A surface rich in acidic side chains, with a few nonpolar ones among them, poses a mixed chemical problem: a binder must cover the greasy spots while giving nearby charges partners to replace the water they lose. The target here, a carrier domain-containing protein from Kangiella, presents such a site across its helices and loops. Every structure and outcome below is computed, and none is measured.

Target sequence: MTFLYKLIVLCQEYEIIPKDNIEQQLDADLLEAGIIDSMGVVLFQELLSEKFDIDVPTEKFIIELRTLRAISDYVQLQLTEEELELACA

Starting nanobody sequence: QVQLVESGGGLVQAGGSLRLSCAASRRLDGFKAVAWFRQAPGKEREFVAKITRRTGTTTYGDSVKGRFTISRDNAEYLVYLQMDSLKPEDTAVYYCAAQELLSFGDEPEDFDYWGQGTQVTVSS

A model of the two together, with the target as the first chain:
Amino acid sequence: MTFLYKLIVLCQEYEIIPKDNIEQQLDADLLEAGIIDSMGVVLFQELLSEKFDIDVPTEKFIIELRTLRAISDYVQLQLTEEELELACA
Amino acid sequence: QVQLVESGGGLVQAGGSLRLSCAASRRLDGFKAVAWFRQAPGKEREFVAKITRRTGTTTYGDSVKGRFTISRDNAEYLVYLQMDSLKPEDTAVYYCAAQELLSFGDEPEDFDYWGQGTQVTVSS
Repeated sequence: MTFLYKLIVLCQEYEIIPKDNIEQQLDADLLEAGIIDSMGVVLFQELLSEKFDIDVPTEKFIIELRTLRAISDYVQLQLTEEELELACA
Repeated sequence: QVQLVESGGGLVQAGGSLRLSCAASRRLDGFKAVAWFRQAPGKEREFVAKITRRTGTTTYGDSVKGRFTISRDNAEYLVYLQMDSLKPEDTAVYYCAAQELLSFGDEPEDFDYWGQGTQVTVSS
């Protein structure tokens, strides 16, 4: 599976995003569209820290990481090729 | 398969120090965290310390805080446990364990690969 799909599944498990109808919203602005709120940002930070050992400051979510695709791309840049293979297996 | 090898165990007097090492047979860059556990005779395995690879975040069991220090080398193939101010109750077999990406927690079942252990004996 793609890393973006894996990230979506994890986000659904953490209750950050709904379990349905997300495929059409991969490029939607998560905050502006109301897909996540301030609690959703905290839960996303917890997911990234717990599952990937990545610490993302809140400001980055507010300024840069506004879509599921942008977050996926950012996380992938932090992972080694082996980590990506493990996550997507 | 990943193999973890502990070294540095031995006999030491109370108040002394030991440094344990954990070496992986293959790269550790595919693992989120490495931890030390210990098991004294007749007891369950006890969490000692964990260090995450990317951020270097460390976590310690209550019984060892302030006395033990976990660290890793720059090459990410070795993890160390510096044990200072050793007490007889620190006597145990010490195990290195590795935690895969996506796993989380400090319980034995949260770790995917285990070494064979090294004996640490602290005499009074």

Numbering is sequential along each chain and follows no antibody scheme. All three binding loops of the nanobody reach the site. In CDR1, K32 hydrogen-bonds to the backbone of target E50. In CDR2, T52, R54 and T55 gather around target D53. In CDR3, L101 and L102 lie against target F52. Each variant is made from the parent, the best design so far.

Judge the L101Y and L102I variant: does binding to the target drop?

Result: Yes, predicted binding drops. In the parent, L101 touches target F52, L79 and E83, while L102 touches target F52 and A87 and hydrogen-bonds through its backbone to target K51. The variant cannot be placed reliably. A larger ring and a shifted branch may disturb CDR3 packing, but their effects cannot be separated.

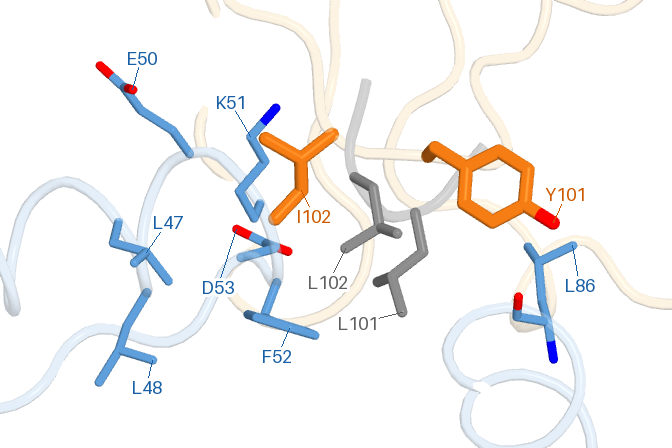
L101Y and L102I overlaid on the parent's pose near target K51, F52 and L86, with old side chains gray, new ones orange and target residues blue. Here and below, any dashes link polar atoms that lie close in one sampled model; a bond that most other predictions lack is treated as absent in the text.

Consider F104V. Does it raise, lower or preserve binding?

Result: It raises predicted binding. In CDR3, F104 rests against target E50, whereas valine meets both target E50 and K51. Binder E100 loses its packing against target L86. The compact side chain may settle more easily against the carbon stretches of the two charged residues. This variant becomes the parent.

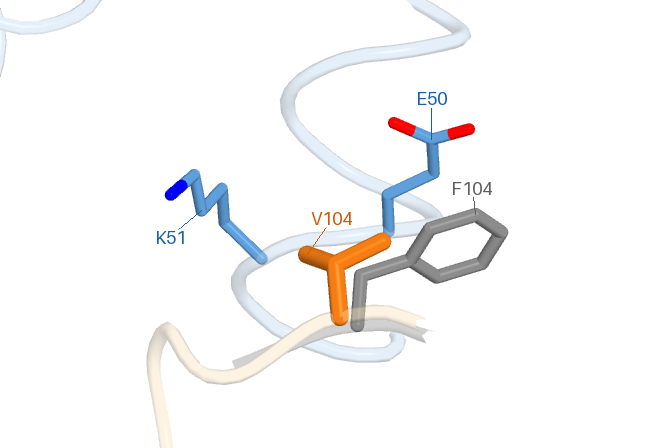
F104V beside target E50 and K51.

In which direction do D29P and L102R shift affinity?

Result: Downward; predicted affinity falls steeply. Binder D29, in CDR1, only grazes target E83, while L102 nestles against target K51 and F52. No dependable bound arrangement emerges. Proline may constrain CDR1, or arginine's charge may sit poorly beside the target's phenyl ring.

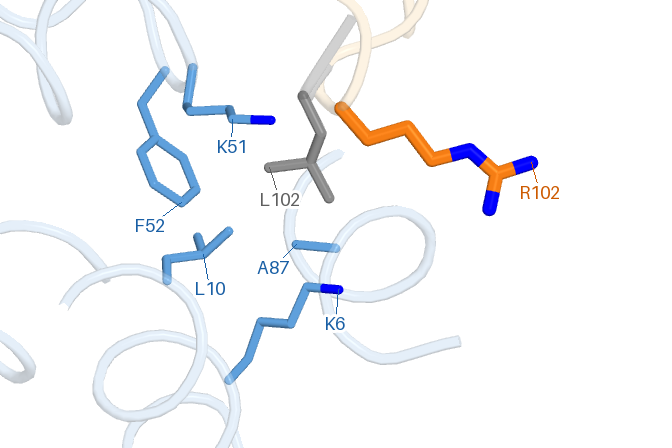
L102R overlaid on the parent's pose near target K6, L10, K51 and F52.

Judge the L101K and L102I variant: does binding drop?

Result: Yes, modelled binding drops sharply. Both parent leucines cover target F52, and the variant's position is uncertain. Lysine could in principle pair with target E83, but it also puts a charge where nonpolar packing used to be. Either edit could be responsible.

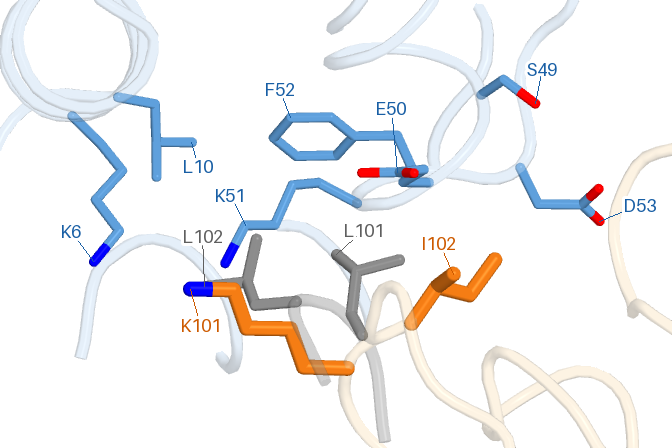
L101K and L102I overlaid on the parent's pose near target E50, K51 and F52.

Consider L102I alone. Does it raise, lower or preserve binding?

Result: It greatly lowers predicted binding, leaving no trustworthy pose. Isoleucine matches leucine in size but branches closer to the main chain. That shape may spoil the fit against target F52 or the backbone hydrogen bonds to target K51. Being nonpolar appears insufficient here.

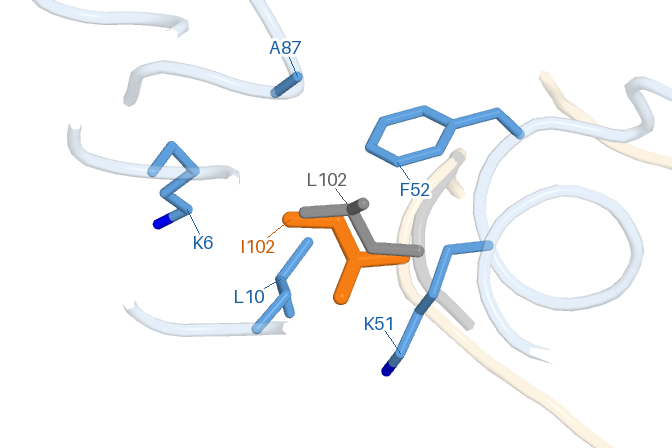
L102I among target L10, K51, F52 and A87.

Which way do R53K and E100K shift affinity?

Result: Upward; affinity is expected to rise. In CDR2, R53's salt bridge to target E83 gives way to a hydrogen bond from K53's backbone to target D53. In CDR3, E100 only brushes target L86, and K100 holds no lasting contact. Binder D29 gains packing against target E82. Replacing an acid with a base may suit this acidic site, though neither edit is isolated. Both carry forward.

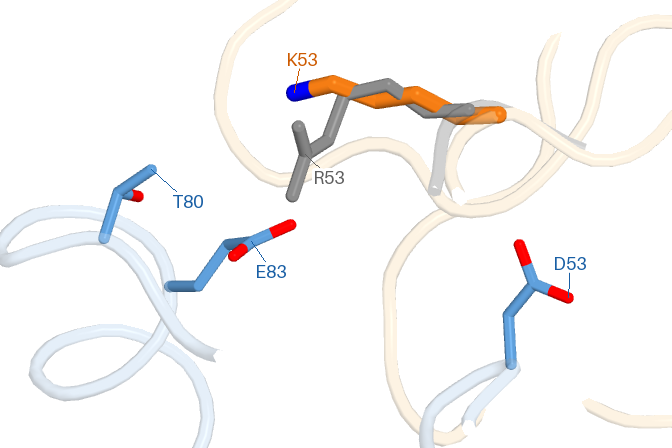
R53K near target D53, T80 and E83.

Judge the K53H and R54N variant: does binding drop?

Result: Yes, computed binding drops heavily. In the parent, both residues hydrogen-bond to target D53, and R54 also reaches the backbone of target F52, lies against target I54 and forms a salt bridge with target E83. The variant has no reliable placement. Shorter, largely neutral side chains probably cannot sustain this network.

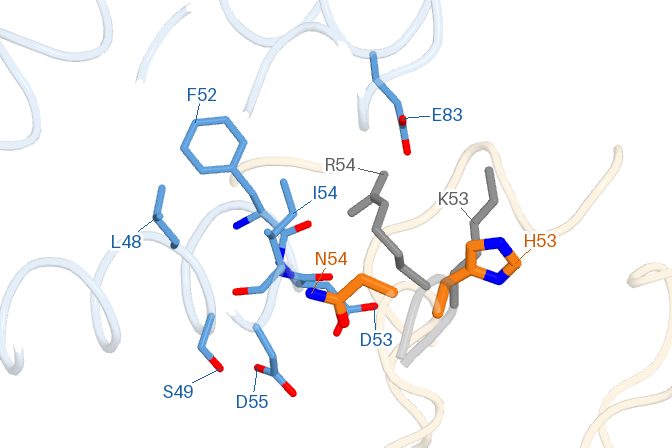
K53H and R54N overlaid on the parent's pose near target F52, D53, I54 and E83.

Consider G30Y. Does it raise, lower or preserve binding?

Result: It lowers predicted binding by a wide margin. G30, in CDR1, skims target E83 and L86, and with tyrosine there the complex is uncertain. Glycine takes almost no room, so the loop as it stands may struggle to accommodate a large ring.

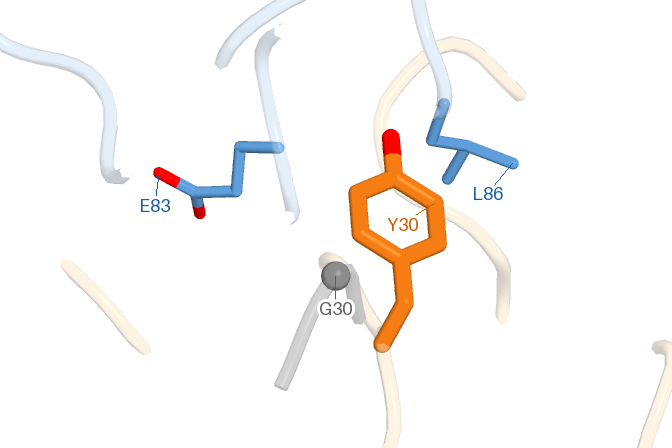
G30Y overlaid on the parent's pose near target E83 and L86.

In which direction does K53I shift affinity?

Result: Downward; predicted affinity falls sharply, with no convincing pose. Binder K53 meets target D53 through its backbone, which isoleucine also has, so the contacts do not explain the loss. A flexible, positive side chain may suit these acidic surroundings better than a branched, greasy one.

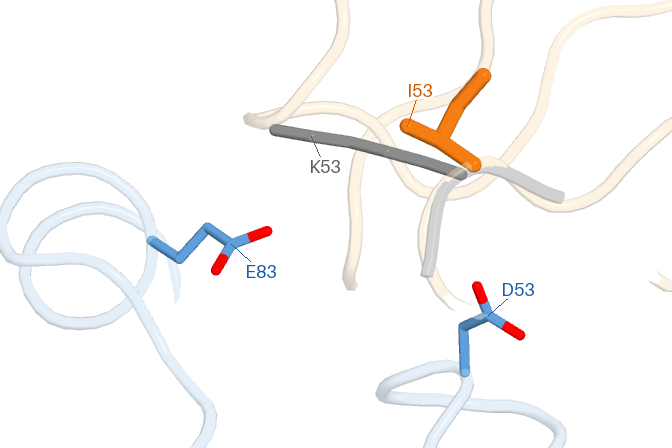
K53I overlaid on the parent's pose near target D53 and E83.

Judge the T52Q and L101D variant: does binding drop?

Result: Yes, predicted binding drops steeply, and the new contacts cannot be established. Binder T52 hydrogen-bonds to target D53, which the longer glutamine may overshoot. Aspartate in place of L101 would remove cover from target F52 and bring a like charge toward target E83. Both edits could contribute.

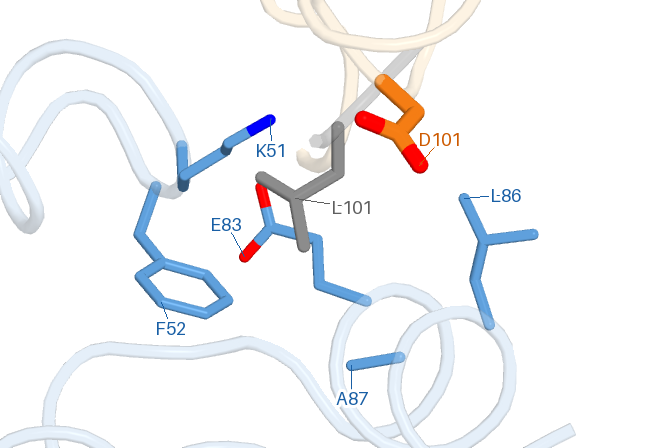
L101D near target F52, E83 and L86.

Consider T52H with V104Y. Does the pair raise, lower or preserve binding?

Result: It greatly lowers modelled binding. Rings replace two compact residues, T52 against target D53 and V104 against target E50 and K51, and no clear pose remains. Crowding at either spot is plausible, and would agree with the earlier preference for valine over phenylalanine.

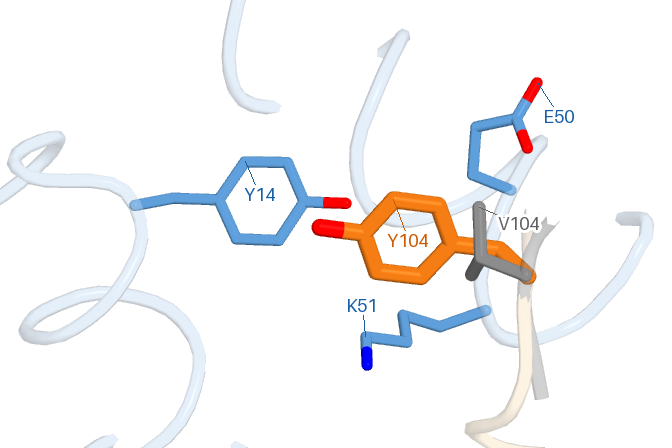
V104Y near target Y14, E50 and K51.

Which way does L102Y shift affinity?

Result: Downward; a large loss is predicted. Binder L102 fits among target K51, F52 and A87, while the tyrosine variant cannot be positioned with confidence. A flat, hydroxyl-tipped ring is probably a poor match for that space.

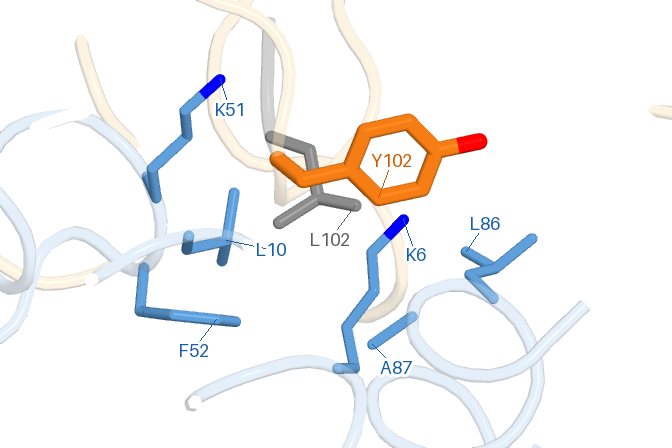
L102Y among target K6, L10, K51, F52 and A87.

Judge the G30Y and F31I variant: does binding drop?

Result: No, predicted binding climbs. Y30 rests against target E83, which glycine hardly reaches, and binder L101 gains contact with target L86. Neither F31 nor I31 touches the target steadily. Since G30Y alone does badly in the same parent, the smaller neighbour may give CDR1 room to seat the tyrosine. F31I alone is untested. Both edits enter the parent.

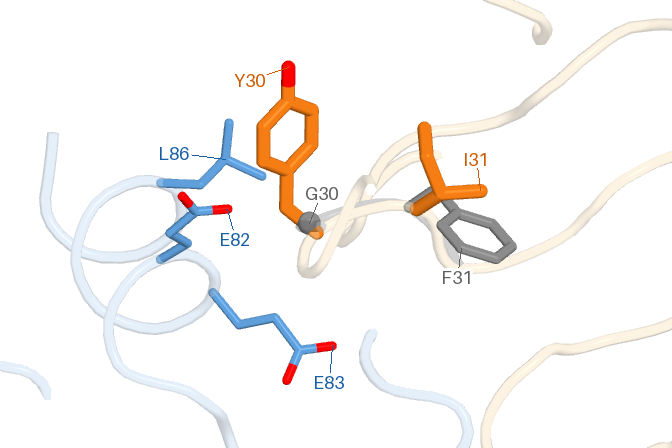
G30Y and F31I near target E82, E83 and L86.

Consider R54V with T55N. Does the pair raise, lower or preserve binding?

Result: It lowers predicted binding severely, leaving the pose unresolved. Valine cannot reproduce R54's salt bridge to target E83 or its side-chain hydrogen bond to the backbone of target F52. Asparagine may also upset T55's hydrogen bonds to target D53 and its packing against target D55.

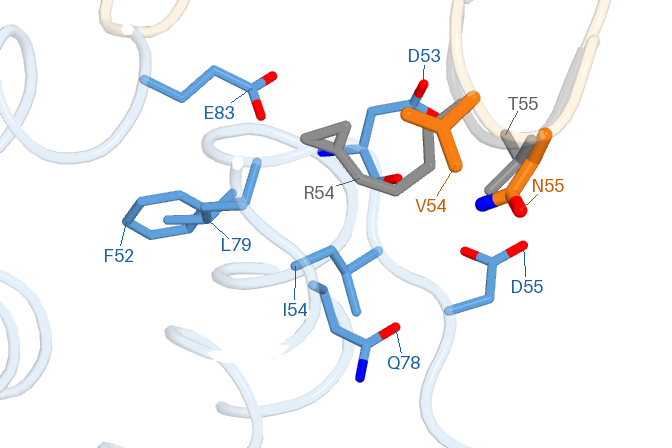
R54V and T55N overlaid on the parent's pose near target F52, D53, D55 and E83.

In which direction do D29S and L101P shift affinity?

Result: Downward; affinity is expected to drop. Serine replaces the like-charge encounter between binder D29 and target E82 with a hydrogen bond, and binder K32 gains packing against target K51 and F52. Proline keeps L101's contacts with target F52 and E83 but loses target L86. That loss, or a more constrained CDR3, may outweigh the gains.

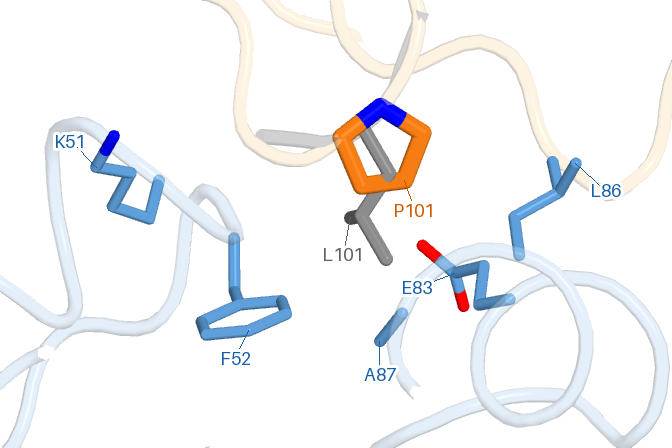
L101P near target F52, E83 and L86.

Judge the D29F and R54K variant: does binding drop?

Result: Yes, computed binding drops sharply. F29 still touches target E82 but loses target T80. K54 keeps the salt bridge to target E83, yet loses target I54 and hydrogen-bonds to the target backbone at Q78 instead of F52. Binder T55 and L101 also part from target D55 and L86, respectively. Arginine's broad tip may matter beyond its charge, though D29F could share the blame.

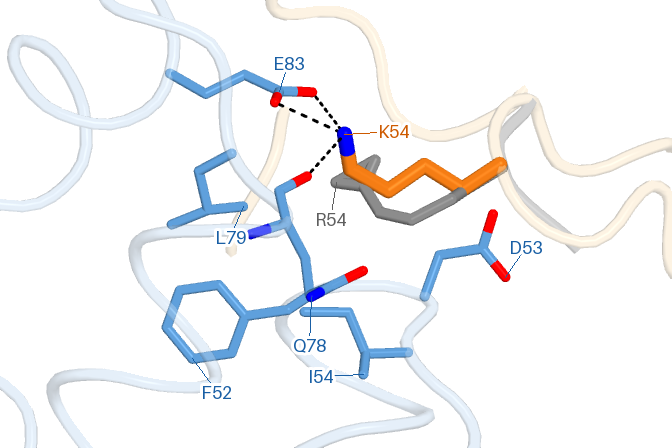
R54K among target F52, D53, I54, Q78 and E83.

Consider L102K. Does it raise, lower or preserve binding?

Result: It greatly lowers predicted binding, and no reliable complex emerges. Lysine lacks the branched tip that leucine sets against target F52 and A87, and its charge may be unwelcome beside target K51.

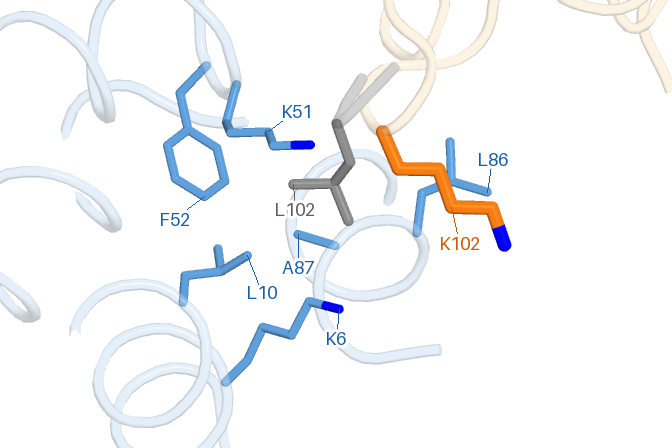
L102K near target K6, K51, F52 and A87.

Which way does L102F shift affinity?

Result: Downward; predicted affinity falls a long way. Phenylalanine keeps leucine's packing partners and backbone hydrogen bonds and adds target K6, L10 and L86, while binder L101 loses target L86. These contacts do not readily explain so large a fall. The ring may crowd the loop, and touching more residues need not mean fitting better.

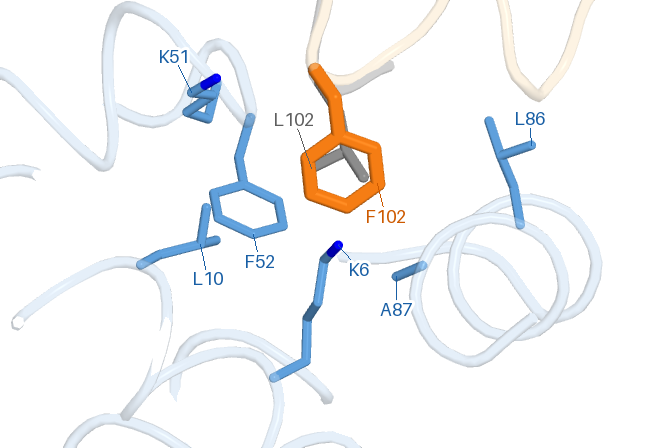
L102F among target K6, L10, K51, F52, L86 and A87.

The best design overall carries G30Y, F31I, R53K, E100K and F104V. It is predicted to bind far better than the starting nanobody, with moderate confidence in the modelled interface.

Final sequence: QVQLVESGGGLVQAGGSLRLSCAASRRLDYIKAVAWFRQAPGKEREFVAKITKRTGTTTYGDSVKGRFTISRDNAEYLVYLQMDSLKPEDTAVYYCAAQKLLSVGDEPEDFDYWGQGTQVTVSS

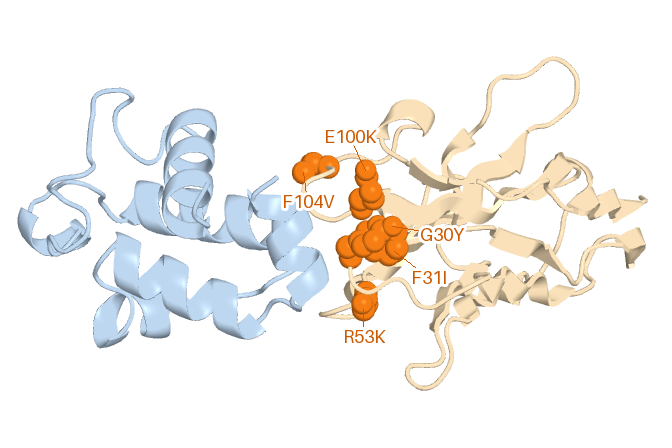
The whole final complex, with the target pale blue, the binder pale orange and side chains that differ from the start as orange spheres.

The predictions favor a binder that grips target E50 through D55 while also reaching the target helix bearing E83 and L86. In CDR2, they favor small hydroxyl side chains, T52 and T55, around target D53, a flexible positive residue at 53, and arginine at 54 to link target E83 with the backbone of target F52. In CDR3, they favor leucines at 101 and 102 over target F52, and compact valine at 104 against target E50 and K51. Binder K100 is supported only together with K53, and Y30 only together with I31.

The clearest things to avoid are replacing binder L102, where even isoleucine fares badly, putting isoleucine at 53, and introducing Y30 while F31 remains. Charge, tyrosine or proline at 101, larger residues at 52 and substitutes for R54 also look unfavorable, although those predictions rest on paired edits.